# Editing a minibinder against a DUF2493 domain-containing protein

The surface this binder covered on its target, a DUF2493 domain-containing protein, centred on a C-terminal strand rich in valine and arginine, with neighbouring strands and helices adding hydrophobic and polar side chains. Every verdict on binding here came from a computer prediction, as did every structure, and nothing was measured.

Target sequence: MAPFRVVIAGSRQFSDFGLLCERLDALLANKLAQGFEVVVLSGACRGADALGERYAQERGFAVERFPAEWAAFGRSAGPVRNRSMAQACDAAVVFWDGVSRGTANMVSEAQAAGKPVRVVRV

Starting binder, 71 residues: KKKKYKFKIIITDKDGKEDYLYFTEEVEDDNYSYSSFYDEDTGLTYEFEPIDPGLSLETAKALVKKQLNNL

At the start, the binder's second strand paired with the target's, with backbone hydrogen bonds from Tyr20 to target Val119 and from Tyr22 to target Val117. Binder Asp19 formed salt bridges with target Arg23 and Arg118, Lys6 lay against target Gln111, and the terminal Leu71 rested by target Phe4. Each design was made from the best one so far, called the template, and compared with it. All edited residues belong to the binder.

## Design 1: Leu71Ile

Leu71Ile versus the template: predicted to be far better. Leucine had packed against target Phe4, Ala91, Val93 and Arg118. Isoleucine gave up Val93, added target Pro116 and Val117, and made a backbone hydrogen bond to Arg118, while binder Asn70 gained a hydrogen bond to target Lys31. Branching closer to the backbone may have seated the terminus more snugly. This became the template.

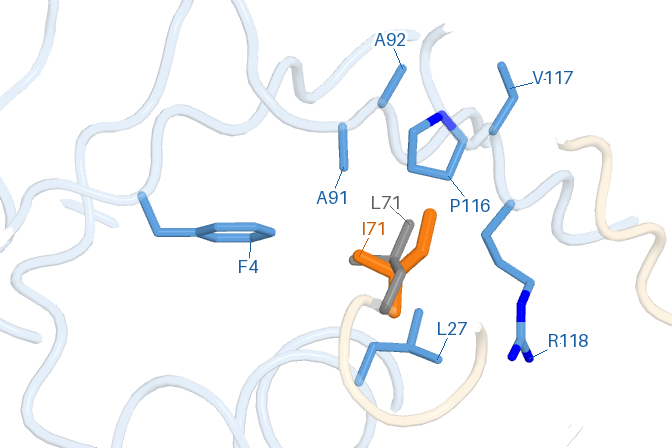
Leu71Ile, with the old side chain gray, the new one orange, and target residues including Phe4, Ala91, Pro116 and Arg118 blue. Here and below, any dashes link polar atoms that lie close in one sampled model; the description keeps to bonds found in a majority of the models.

## Design 2: Tyr20Arg

The predicted outcome of Tyr20Arg was a large loss of binding. Tyrosine had paired with target Val119 and packed against it and Arg121. With arginine, the binder could not be placed reliably, perhaps because a positive charge had replaced an aromatic ring beside a target arginine. The edit was dropped.

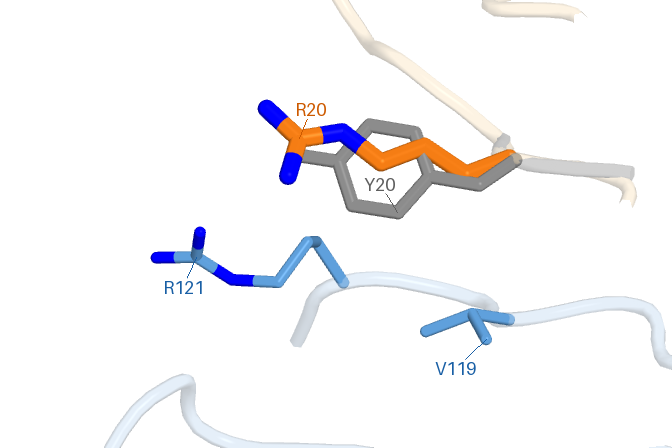
Tyr20Arg beside target Val119 and Arg121.

## Design 3: Glu18Lys

What Glu18Lys produced was weaker predicted binding. Both side chains, on the second strand, only grazed target Arg121, so direct contacts did not explain the loss. Charges act at a distance, though, and the reversal may have turned attraction into repulsion. Glu18 stayed.

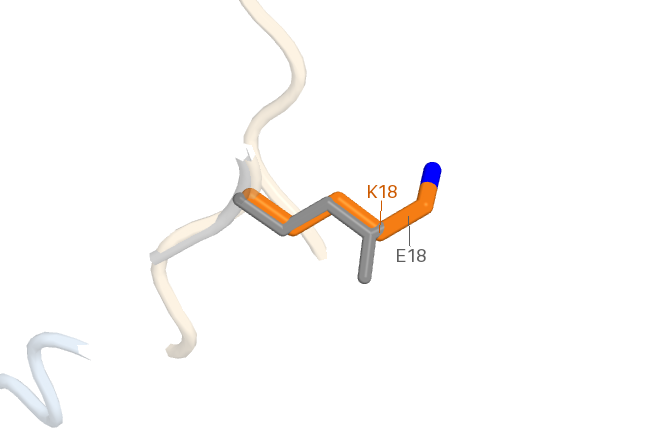
Glu18Lys, with no target residue near enough to draw.

## Design 4: Asp19Ser

Against the template, Asp19Ser was computed to be far worse. Aspartate had bridged target Arg23 and Arg118 and lain against Arg118 and Val120. The variant had no dependable bound structure. Serine is polar but neutral, which suggests that the arginines called for a negative charge. Asp19 was retained.

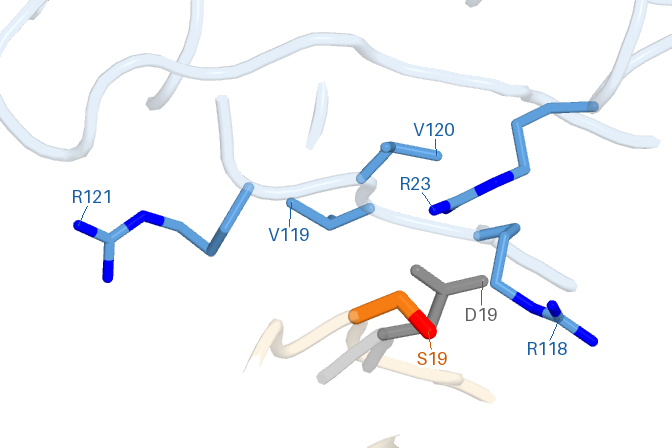
Asp19Ser near target Arg23, Arg118 and Val120.

## Design 5: Gln67Tyr and Ile71Leu

The modelled outcome of Gln67Tyr with Ile71Leu was a large loss of binding. Helix position 67 only brushed target Pro116 with either side chain. Leucine reached target Leu27 and Val93 but left Pro116, Val117 and Arg118. Binder Leu68 gained a backbone hydrogen bond to target Arg118, yet Asp19 stopped packing on that arginine, Phe23 left target Pro116, and Asn69 lost its bond to target Gln34. Design 1 made leucine the likelier culprit, without clearing tyrosine. Neither edit was kept.

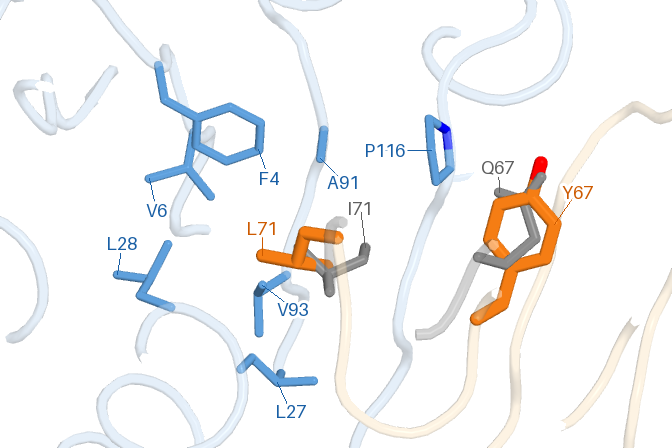
Gln67Tyr and Ile71Leu with target Phe4, Leu27, Val93 and Pro116.

## Design 6: Ile51Ser and Asp52Ser

What Ile51Ser and Asp52Ser produced together was tighter predicted binding. These loop positions had no persistent contact with the target before or after, so the contacts offered no explanation. An indirect effect on the binder's fold was possible, and neither serine could be credited alone. Both joined Ile71 in the template.

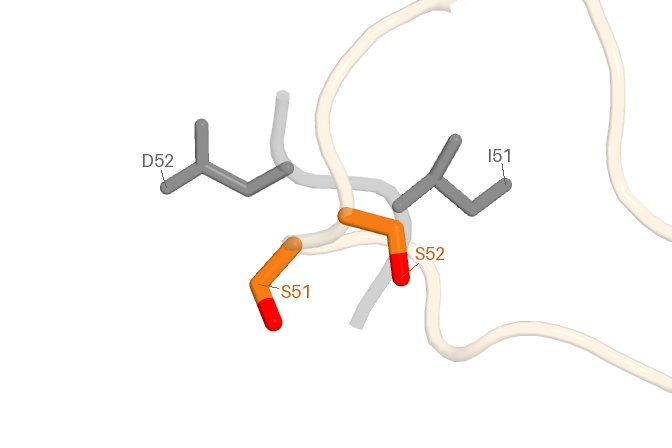
Ile51Ser and Asp52Ser, with no target residue close enough to show.

## Design 7: Asn69Asp

Asn69Asp versus the template: worse in the prediction. Near the end of the binder's helix, asparagine had hydrogen-bonded to target Gln34. Aspartate lost that bond and only skimmed target Asn30 and Lys31. The two side chains are similar in size, so the amide's ability to donate a hydrogen bond may have mattered. Asn69 stayed.

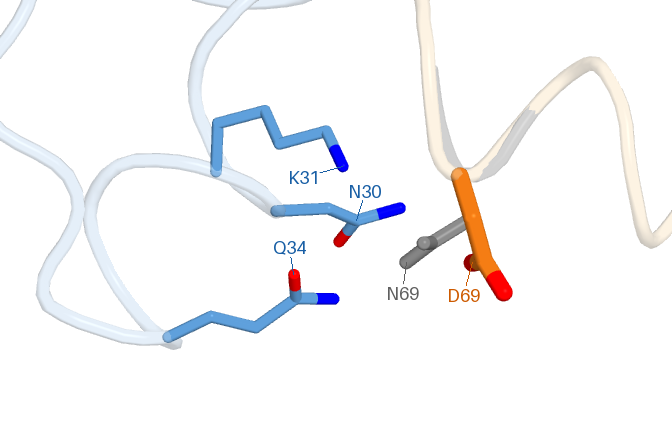
Asn69Asp beside target Asn30, Lys31 and Gln34.

## Design 8: Tyr22Trp and Asn69Tyr

The computed outcome of Tyr22Trp with Asn69Tyr was a steep loss of binding. Tyr22 had packed against target Val107, Gln111, Val117 and Val119, and Asn69 had bonded to target Gln34. No trustworthy complex emerged. Either larger ring might have crowded its site, but their effects could not be separated. Both were discarded.

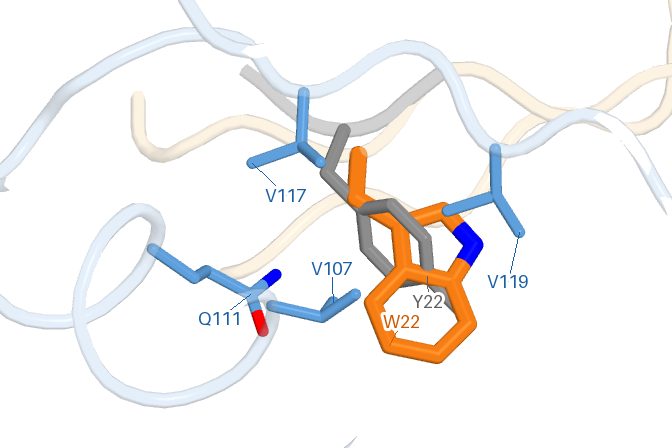
Tyr22Trp among target Val107, Gln111, Val117 and Val119.

## Design 9: Lys1Glu and Glu40Pro

Lys1Glu with Glu40Pro produced much weaker predicted binding. Neither loop position held a steady target contact in either version. Elsewhere, binder Asn69 gained a backbone hydrogen bond to target Lys31, and Ile71 lost its packing on target Val117. These shifts hardly explained so large a drop, although proline could have strained the binder's backbone. The template stood.

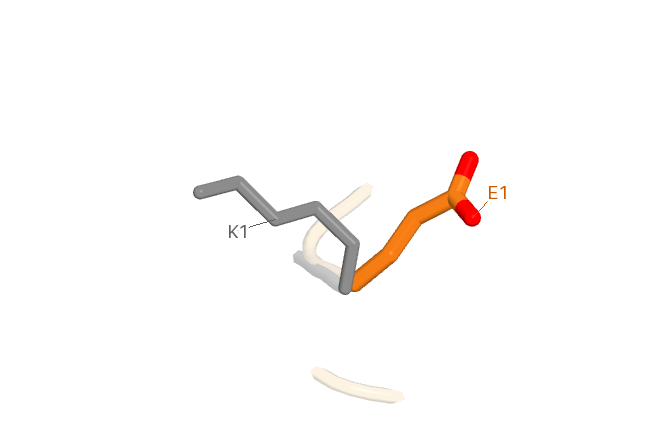
Lys1Glu, with no target residue within drawing range.

## Design 10: Asp19Lys and Tyr20Asn

Compared with the template, Asp19Lys plus Tyr20Asn was predicted to be far worse, and its placement was uncertain. Lysine put a positive charge where aspartate had paired with target Arg23 and Arg118. Asparagine replaced a tyrosine that had covered target Val119 and Arg121 and hydrogen-bonded to the latter. Either could have hurt, and neither was adopted.

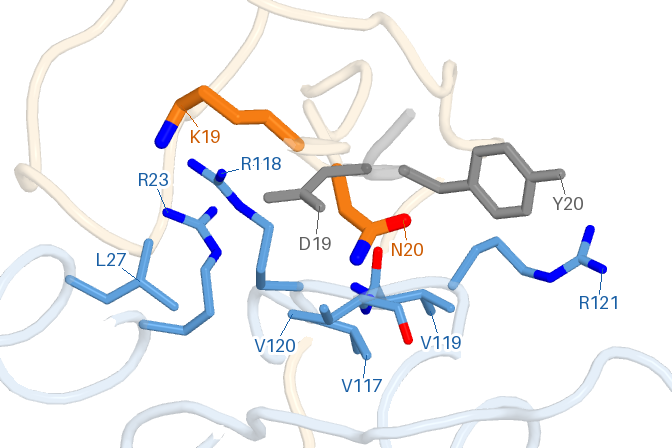
Asp19Lys and Tyr20Asn laid onto the template's pose, near target Arg23, Arg118, Val119 and Arg121.

## Design 11: Asp19Ser and Tyr20Phe

The predicted outcome of Asp19Ser with Tyr20Phe was a large loss of binding, with no reliable docked arrangement. Phenylalanine retained the ring that had lain on target Val119 and Arg121, but serine lacked the charge for the salt bridges. Asp19Ser had already done badly alone, so this said little about the tyrosine hydroxyl. Both edits were dropped.

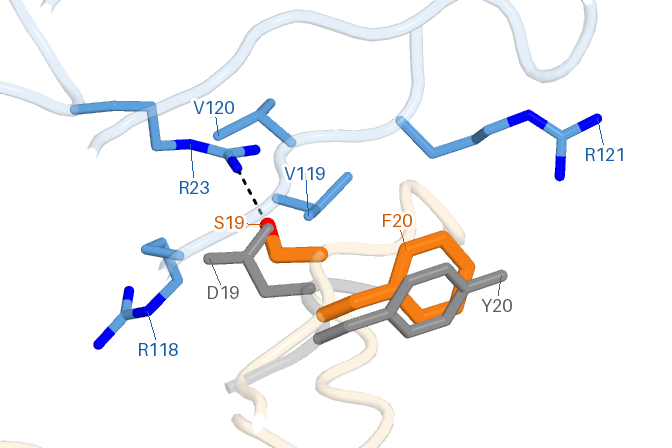
Asp19Ser and Tyr20Phe with target Arg23, Arg118, Val119 and Arg121.

## Design 12: Ile71Leu

What Ile71Leu produced was much weaker modelled binding. Leucine touched target Phe4, Ala91, Val93 and Arg118, but lost the packing on target Pro116 and Val117 and the backbone hydrogen bond to Arg118. This mirrored design 1, now with the loop serines present. Since the side chains are isomers, shape was the likely difference. Ile71 stayed.

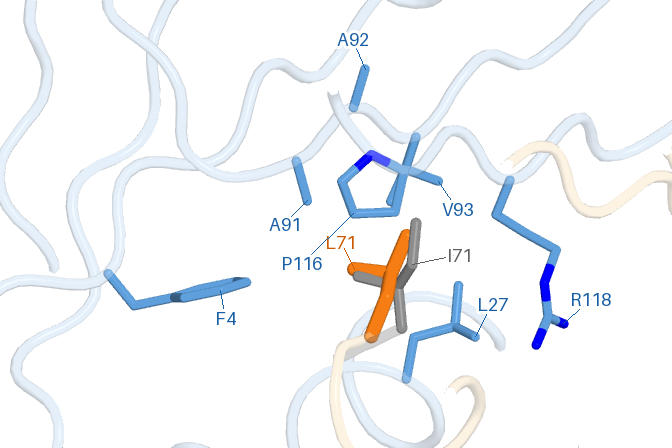
Ile71Leu among target Phe4, Ala91, Val93, Pro116 and Arg118.

## Design 13: Tyr22Ser

Tyr22Ser versus the template: computed to be far worse. Serine preserved the backbone pairing with target Val117 and still touched target Gln111, even hydrogen-bonding to it. What disappeared was the packing on target Val107, Val117 and Val119. Apparently, a new polar bond could not replace a ring covering those hydrophobic side chains. Tyr22 was retained.

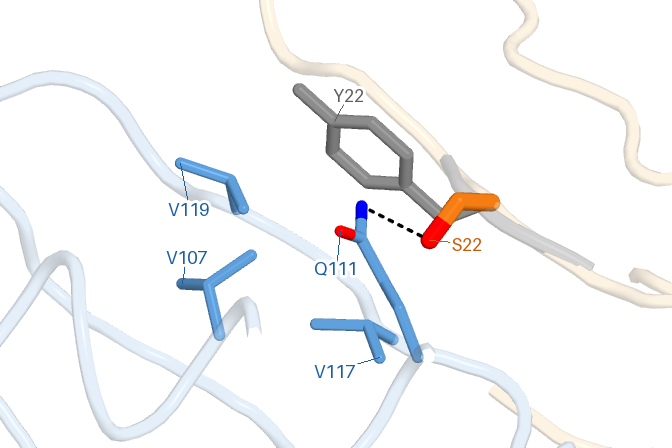
Tyr22Ser facing target Val107, Gln111, Val117 and Val119.

## Design 14: Asp19Gly and Asn69Glu

The expected outcome of Asp19Gly with Asn69Glu was a large loss of binding, and the complex could not be modelled with confidence. Glycine removed the carboxylate serving target Arg23 and Arg118 and may have loosened the strand. Glutamate replaced the amide bonded to target Gln34. Both positions had been sensitive alone, so the blame was unresolved. Neither edit went forward.

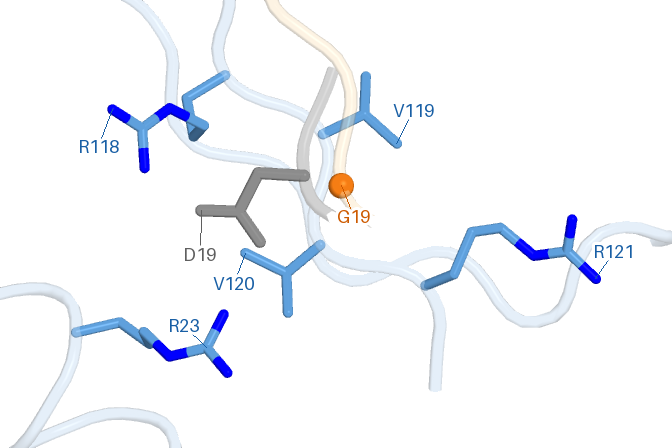
Asp19Gly near target Arg23, Arg118 and Val120.

## Design 15: Asn70Lys

What Asn70Lys produced was far weaker predicted binding. This helix position still packed against target Pro116, but Asn69 lost its bond to target Gln34 and Ile71 left target Val117. Binder Glu18 gained backbone pairing with target Arg121, and Tyr20 reached target Trp96, evidently without compensating. Lysine may have unsettled the binder's tail near the positive target Lys31. Asn70 stayed.

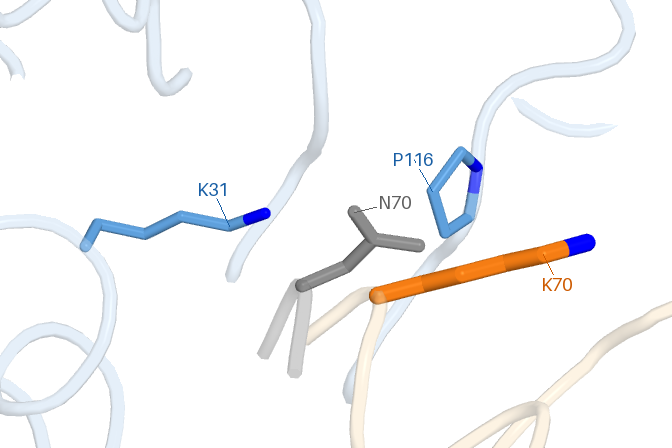
Asn70Lys beside target Lys31 and Pro116.

## Design 16: Leu21Ile

Set against the template, Leu21Ile was predicted to be worse. Leucine, between the strand's tyrosines, had only grazed target Val117 and Arg118. Isoleucine packed against that arginine, and binder Glu18 gained backbone pairing with target Arg121. These apparent gains left the decline unexplained. Leu21 was kept.

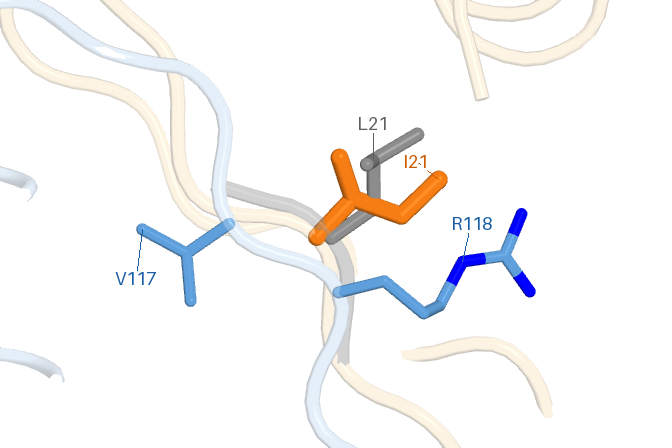
Leu21Ile next to target Val117 and Arg118.

## Design 17: Leu21Arg and Tyr22Arg

The computed outcome of Leu21Arg with Tyr22Arg was a large loss of binding, with no credible placement. Position 21 had been close to target Arg118, while Tyr22 had covered target Val107, Val117 and Val119. Charge repulsion and lost aromatic packing were both plausible causes. The template was unchanged.

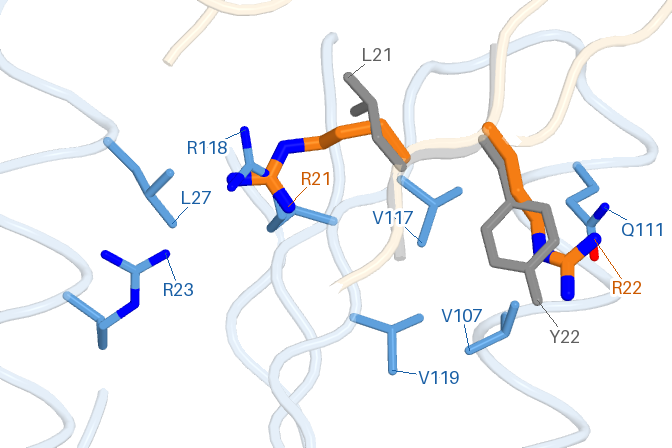
Leu21Arg and Tyr22Arg laid onto the template's pose, near target Val107, Val117, Arg118 and Val119.

## Design 18: Ile71Ser

Ile71Ser produced much weaker predicted binding and left the binder's position in doubt. Isoleucine had nestled against target Phe4, Ala91, Pro116, Val117 and Arg118. Serine was probably too small and polar for that largely hydrophobic site, and it was not adopted.

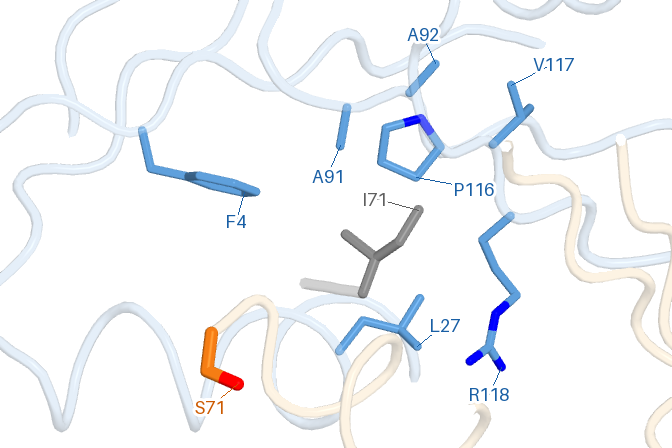
Ile71Ser laid onto the template's pose, among target Phe4, Ala91, Pro116 and Arg118.

## Design 19: Ile11Tyr and Leu21Gln

Ile11Tyr plus Leu21Gln versus the template: far worse in the prediction, with no dependable complex. Ile11, on the first strand, had only brushed target Arg118, as Leu21 had target Val117 and Arg118. Such light contacts explained little, though either edit might have disturbed the binder's own sheet. Both were discarded.

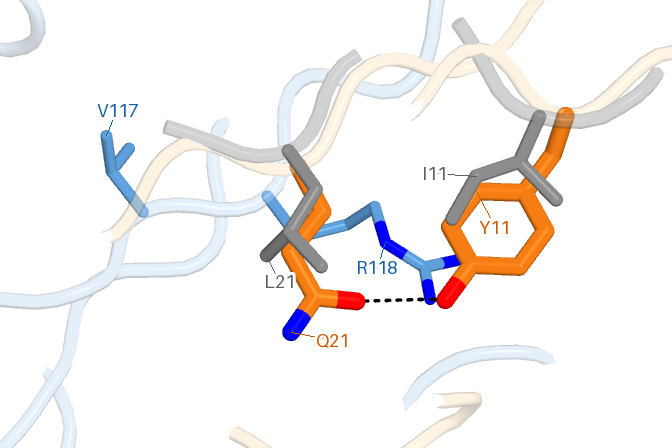
Ile11Tyr and Leu21Gln with target Val117 and Arg118.

## The best design

The best design was design 6, carrying Leu71Ile, Ile51Ser and Asp52Ser. It was predicted to bind far better than the starting binder.

Final sequence: KKKKYKFKIIITDKDGKEDYLYFTEEVEDDNYSYSSFYDEDTGLTYEFEPSSPGLSLETAKALVKKQLNNI

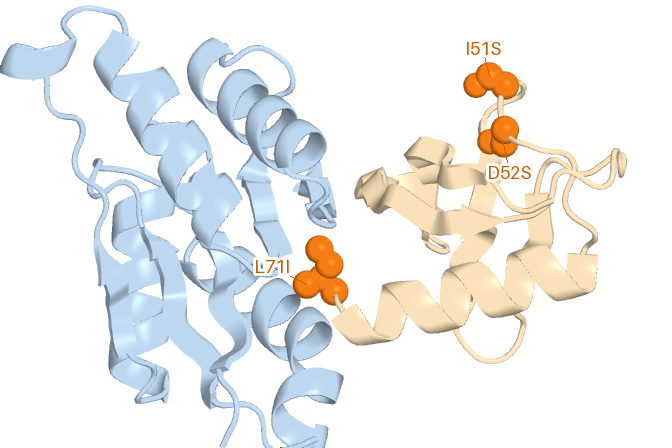
The whole final complex, with the target pale blue, the binder pale orange, and side chains that differ from the start as orange spheres.

## What this target wants from a binder

The predictions favoured a binder strand paired with the backbone of target Val117 and Val119. Along it, they favoured aspartate at 19 to meet target Arg23 and Arg118, tyrosine at 20 against target Val119 and Arg121, and tyrosine at 22 over target Val107, Gln111, Val117 and Val119. Backbone pairing did not make up for losing the ring at 22. Other aromatics at 20 and 22 appeared only alongside second edits, so their individual merits remained open.

At the binder's C-terminus, the predictions favoured isoleucine at 71, reaching from target Phe4 and Ala91 to Pro116, Val117 and Arg118. Hydrophobicity alone seemed insufficient, since even leucine fared far worse. Asparagine was preferred at 69, bonded to target Gln34, and at 70, which joined binder Phe23 against target Pro116. The serine pair at 51 and 52 also helped, for no evident reason.

The predictions argued against removing the charge at 19, putting serine at 22 or 71, placing an acid at 69, or adding positive charge at 18, 20 or 70 beside this basic surface. They also favoured leaving Leu21 alone, where isoleucine added contacts and still lowered predicted binding.